Scientist: The target is a HepT-like ribonuclease domain-containing protein from the Terrabacteria group: MSRRSQESYLWDIADSCRAILEFTQGRSFSDYKEDRMLRRAVERELSIVGEAVSQAARRFPEMEQYIGDVRQIVGFRNRIIHAYADVDPAIIWGIVRNEVPPLLEMAEALLGERP

The starting binder is an antibody Fv: VH: DVQLQESGPSLVKPSQTLSLTCSVTGDSVEYDAWSWIRKFPGNRLEYMGYVFLLDDTGYNPSLKSRISITRDTSKNQYYLDLNSVTTEDTATYYCANQHGYYWGQGTLVTVSA VL: DIVLTQSPATLSVTPGNSVSLSCRASQSINVFLHWYQQKSHESPRLLIKYASLLHSGIPSRFRGRGRGTRFRLSINSVETEDFGMYFCQQTLSSPSTFGGGTKLEIK

Where does it sit?

Colleague: On a helical surface. The heavy chain, HC, meets target Gln72 and the stretch from Ala90 to Glu105. The light chain, LC, covers target Gln65, Tyr66 and the stretch from Glu105 to Leu110. Numbering is sequential along each chain, and residues without an HC or LC label belong to the target. The structures and binding effects are a model's presumably sensible guesses, with nothing measured.

Scientist: What does LC S52R do in CDR-L2?

Colleague: Predicted binding is about the same. The serine has no steady contact, while arginine forms a salt bridge with Glu113, hydrogen-bonds to the Glu108 backbone and rests against Gly112. The cost of ordering a flexible side chain may offset those gains.

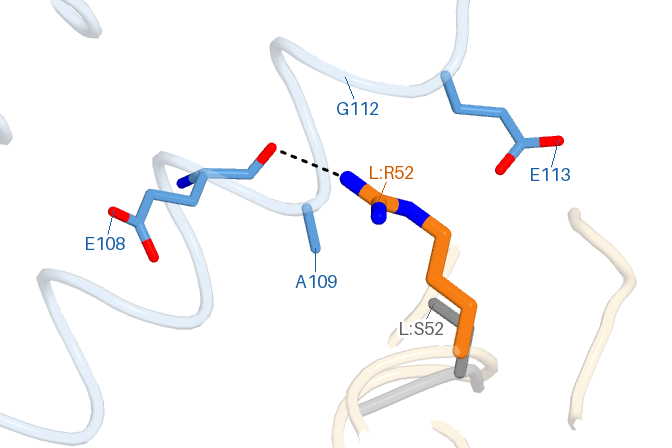
LC S52R near Glu108, Gly112 and Glu113, with the old side chain gray, the new one orange and target residues blue. Here and below, any dashes link polar atoms that lie close in one sampled model; some don't hold up in repeat predictions, and the text doesn't count them.

Scientist: And LC S93N, in CDR-L3?

Colleague: The predicted effect is neutral. Serine grazes Gln65, and the longer asparagine hydrogen-bonds to it, perhaps merely replacing a bond to water.

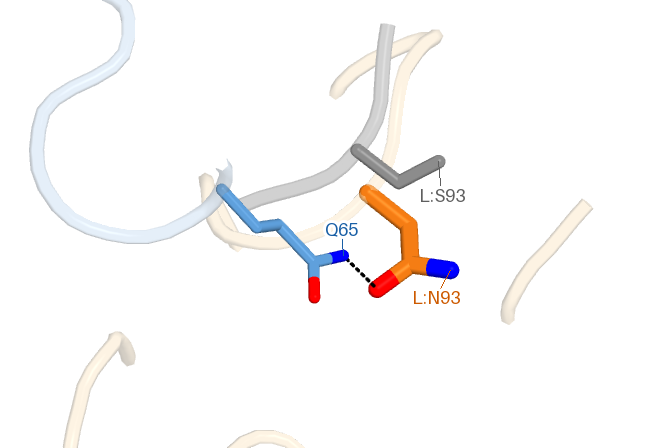
LC S93N beside target Gln65.

Scientist: How about HC Y101L, in CDR-H3?

Colleague: Computed binding holds steady. Tyrosine donates a hydrogen bond to Glu105, whereas leucine finds no lasting contact, so that bond appears dispensable.

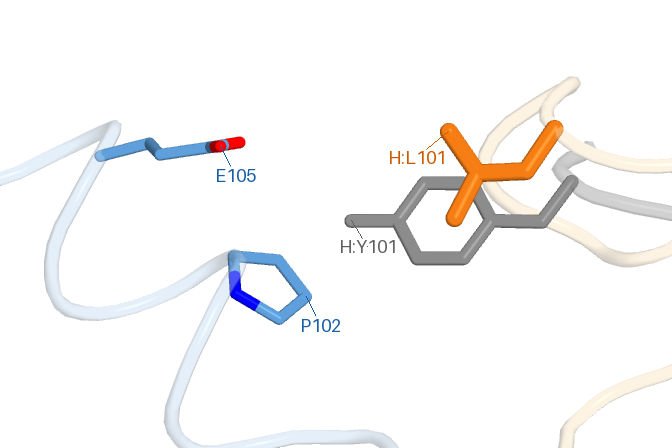
HC Y101L with target Pro102 and Glu105.

Scientist: What happens with HC D56L, in CDR-H2?

Colleague: It is expected to make little difference. Aspartate only brushes Gln72 here, so there seems little to lose when leucine lets go.

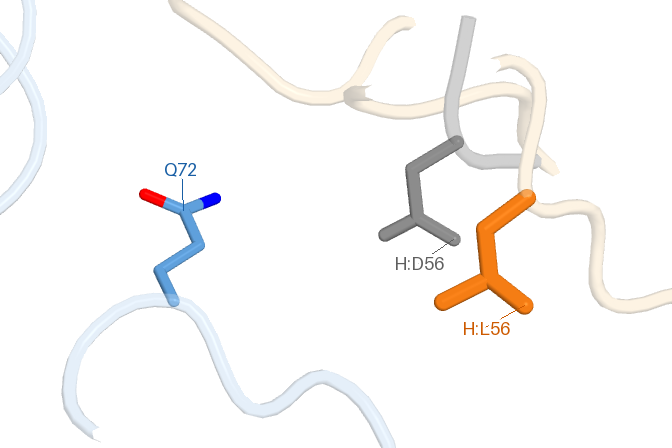
HC D56L beside target Gln72.

Scientist: Suppose a candidate pairs HC Y31M in CDR-H1 with LC L92F in CDR-L3.

Colleague: Predicted binding is far weaker. Originally, HC Tyr31 lies against Ala90 and Gly94 and makes a backbone hydrogen bond to Asn98, while LC Leu92 touches Gln65 and Tyr66. The candidate cannot be placed reliably on the target. Losing a flat ring at one site or adding bulk at the other could be responsible.

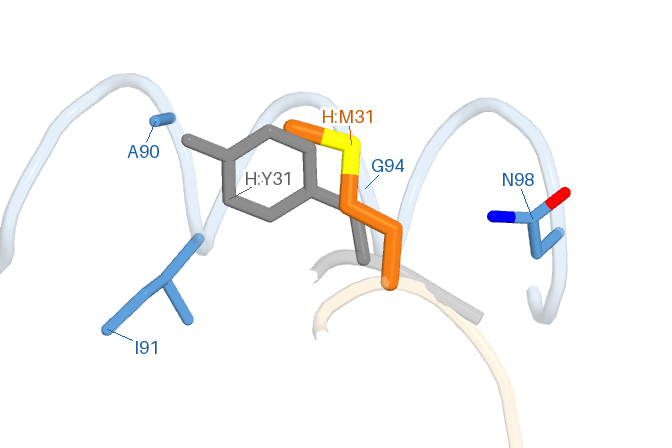
HC Y31M with target Ala90, Gly94 and Asn98.

Scientist: What about HC D56E?

Colleague: Computed binding hardly moves. Glutamate keeps the charge and reaches farther, turning a glancing contact with Gln72 into a hydrogen bond. Since leucine is also tolerated, this position seems permissive.

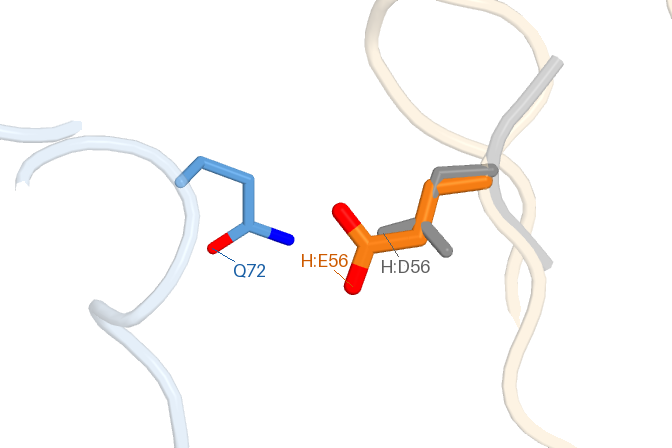
HC D56E beside target Gln72.

Scientist: And LC T91H, in CDR-L3?

Colleague: Predicted binding stays level. Threonine scarcely reaches Asp69, while histidine hydrogen-bonds to it. Stripping water from the carboxylate may cost as much as the bond returns.

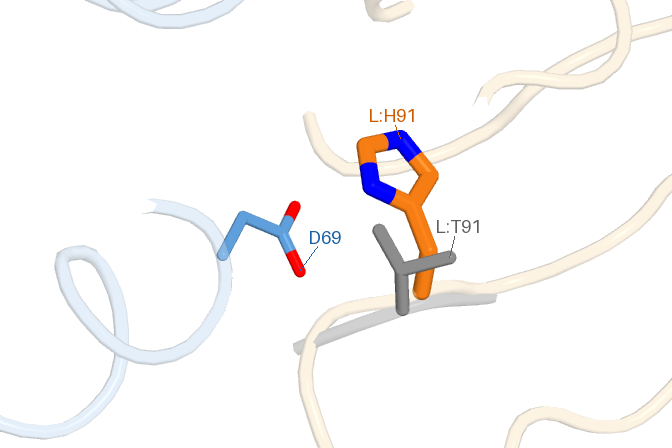
LC T91H beside target Asp69.

Scientist: What does LC Y50R do in CDR-L2?

Colleague: It is predicted to diminish binding greatly. The tyrosine lies across Glu105, Met106 and Ala109, and with arginine no dependable pose emerges. A positive charge might seem suited to Glu105, but this patch probably needs the ring's broad face.

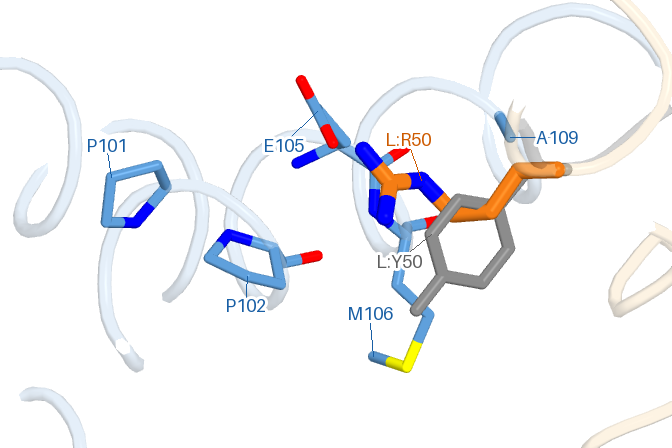
LC Y50R, laid onto the earlier design's pose, with target Glu105, Met106 and Ala109.

Scientist: How about LC F32I in CDR-L1 together with LC S93E?

Colleague: The predicted effect is strongly negative, so the starting design remains the running best. LC Phe32 contacts Tyr66, Met106 and Leu110, and LC Ser93 skims Gln65, but the new pose is too uncertain to read. Either the branched isoleucine or the added charge may fit poorly.

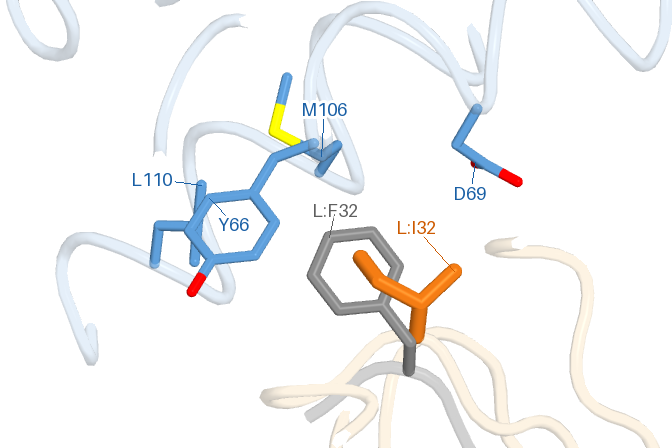
LC F32I with target Tyr66, Met106 and Leu110.

Scientist: What happens with HC D32Q, in CDR-H1?

Colleague: Computed binding goes up, and this becomes the running best. Aspartate sits against Asn98 with its negative charge close to Glu99. Neutral glutamine only brushes Arg97 and Asn98, so relief of repulsion is the likely benefit. Nearby, HC Tyr31 trades contact with Ala90 for Arg97, and HC Leu53 gains Gly94.

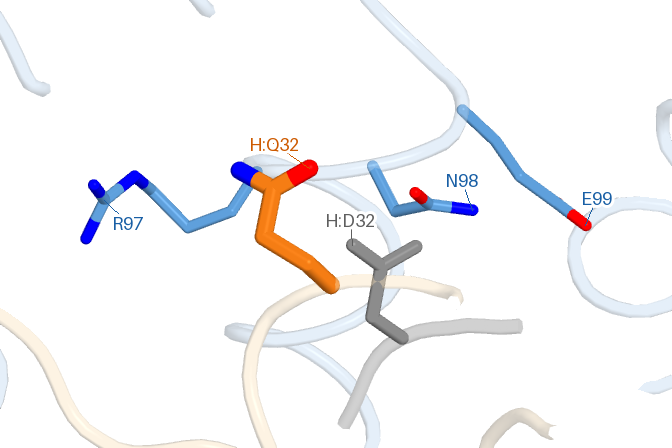
HC D32Q with target Arg97, Asn98 and Glu99.

Scientist: On that background, what about HC Y31F with LC N30S in CDR-L1?

Colleague: Predicted binding is stronger, and both mutations are carried forward. HC Tyr31 by now touches Phe29, Trp93, Gly94 and Arg97; phenylalanine keeps these and adds Ala90. LC Ser30 preserves the asparagine's packing and hydrogen bond with Tyr66, while LC Tyr50 loses touch with Ala109. Dropping the tyrosine hydroxyl may suit the largely nonpolar patch around Trp93, but neither mutation can be credited alone.

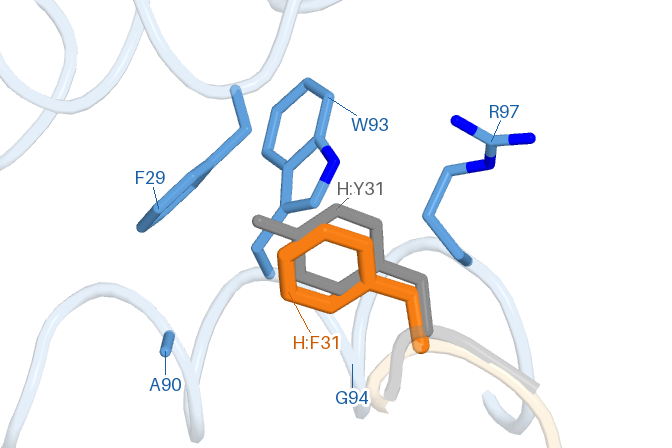
HC Y31F with target Phe29, Ala90, Trp93, Gly94 and Arg97.

Scientist: And LC S30G?

Colleague: The predicted effect is negligible, so serine stays. Glycine gives up the hydrogen bond and most of the contact with Tyr66. The contacts do not explain why that costs so little.

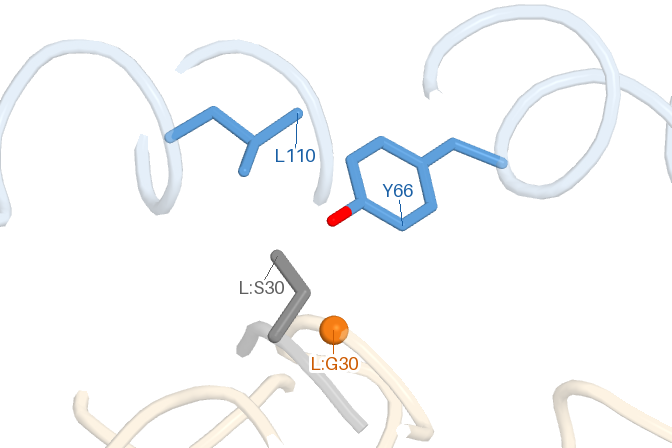
LC S30G with target Tyr66 and Leu110.

Scientist: What does LC F32A do?

Colleague: It is predicted to boost binding and joins the running best. Phenylalanine touches Tyr66 and Met106, while alanine keeps only Tyr66. However, LC Val31 gains a backbone hydrogen bond to Tyr66, and LC Ser30 now nestles against Glu62 and hydrogen-bonds to it. The smaller side chain plausibly lets the loop settle closer.

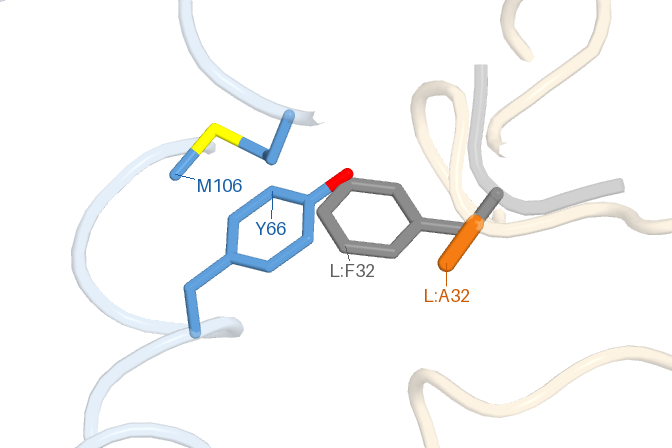
LC F32A with target Tyr66 and Met106.

Scientist: How about LC S28T, in the same loop?

Colleague: Computed binding is essentially unchanged. Both side chains just skim Gln65, so the extra methyl group apparently finds nothing to do.

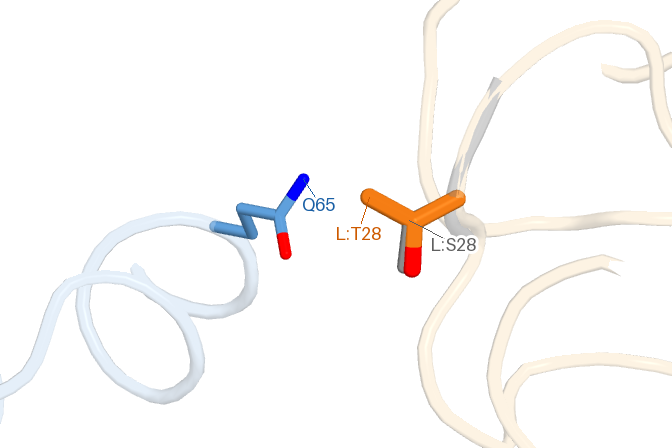
LC S28T beside target Gln65.

Scientist: What if HC Y101F comes with LC Y50I?

Colleague: Computed binding goes down sharply. HC Phe101 lacks the hydroxyl that bonds to Glu105. LC Tyr50 spans Pro102, Glu105 and Met106, but isoleucine reaches only Glu105. The LC Ser30 contacts with Glu62 and the LC Val31 bond to Tyr66 also vanish, although HC Gln98 gains a hydrogen bond to Asn98. The earlier tolerance of HC Y101L points toward LC Y50I as the cause, without isolating it.

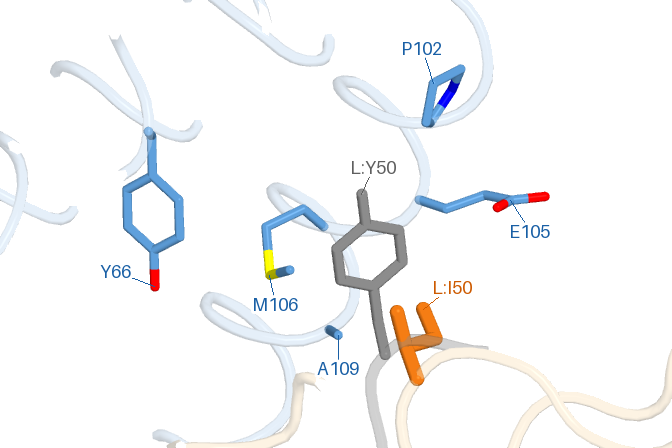
LC Y50I with target Pro102, Glu105 and Met106.

Scientist: And LC Y50N alone?

Colleague: It is expected to hurt. Asparagine replaces the ring's packing with faint contacts to Glu105, Met106 and Ala109. Across the interface, HC Phe52, HC Leu53 and HC Asp56 all lose their hold on Gln72, suggesting that the ring helps orient the whole Fv.

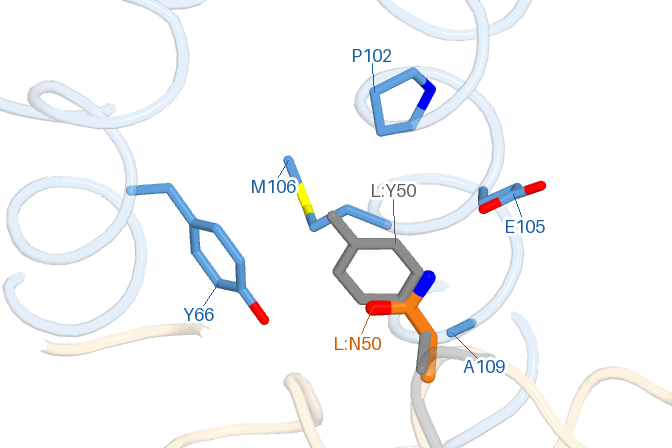
LC Y50N with target Glu105, Met106 and Ala109.

Scientist: What about HC F52L, in CDR-H2?

Colleague: Predicted binding is weaker. Phenylalanine rests on Gln72, Gly94 and Asn98, whereas leucine only grazes Gln72 and Asn98. HC Leu53 and HC Asp56 also lose Gln72, though LC Ser28 gains a backbone hydrogen bond to Gln65. Leucine is hydrophobic too, but seemingly lacks the reach and flat shape.

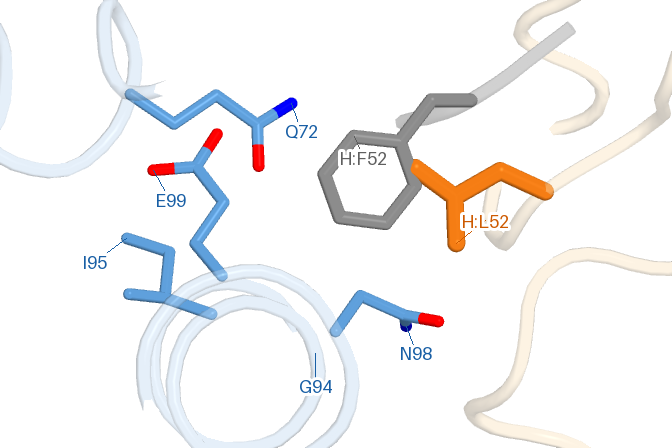
HC F52L with target Gln72, Gly94 and Asn98.

Scientist: Which design comes out best overall?

Colleague: The one carrying HC Y31F, HC D32Q, LC N30S and LC F32A. Its modelled interface is confident, and its predicted binding is far stronger than at the start: VH: DVQLQESGPSLVKPSQTLSLTCSVTGDSVEFQAWSWIRKFPGNRLEYMGYVFLLDDTGYNPSLKSRISITRDTSKNQYYLDLNSVTTEDTATYYCANQHGYYWGQGTLVTVSA VL: DIVLTQSPATLSVTPGNSVSLSCRASQSISVALHWYQQKSHESPRLLIKYASLLHSGIPSRFRGRGRGTRFRLSINSVETEDFGMYFCQQTLSSPSTFGGGTKLEIK

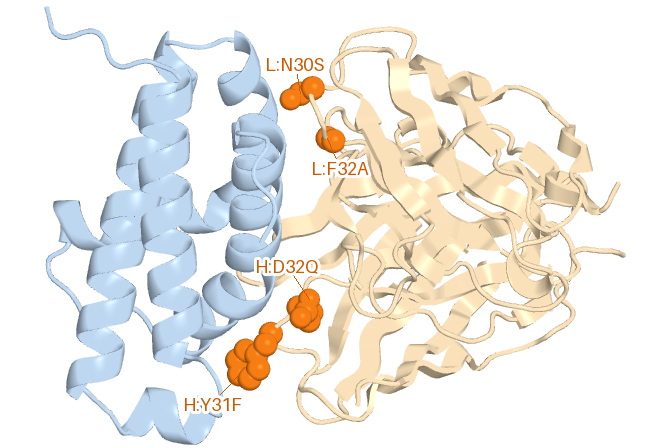
The final complex, with the target pale blue, the binder pale orange and side chains that differ from the start as orange spheres.

Scientist: So what does this target want from a binder?

Colleague: The predictions favor aromatic rings laid against its helices: HC Phe31 by Phe29 and Trp93, HC Phe52 between Gln72 and Asn98, and LC Tyr50 over Pro102, Glu105 and Met106. They also favor neutral glutamine at HC position 32, near acidic Glu99, and a small alanine at LC position 32, where CDR-L1 meets Tyr66 and Glu62.

Around these, HC His99 hydrogen-bonds to Asn98, and salt bridges join HC Asp27 to Arg97, HC Asp56 to Arg71, LC Lys49 to Glu105 and LC Arg67 to Glu62, though no candidate isolates their worth. Extra polar contacts from loosely engaged positions bring little predicted gain. The things to avoid are a negative charge beside Glu99 and swapping those key rings for aliphatic, small polar or charged side chains.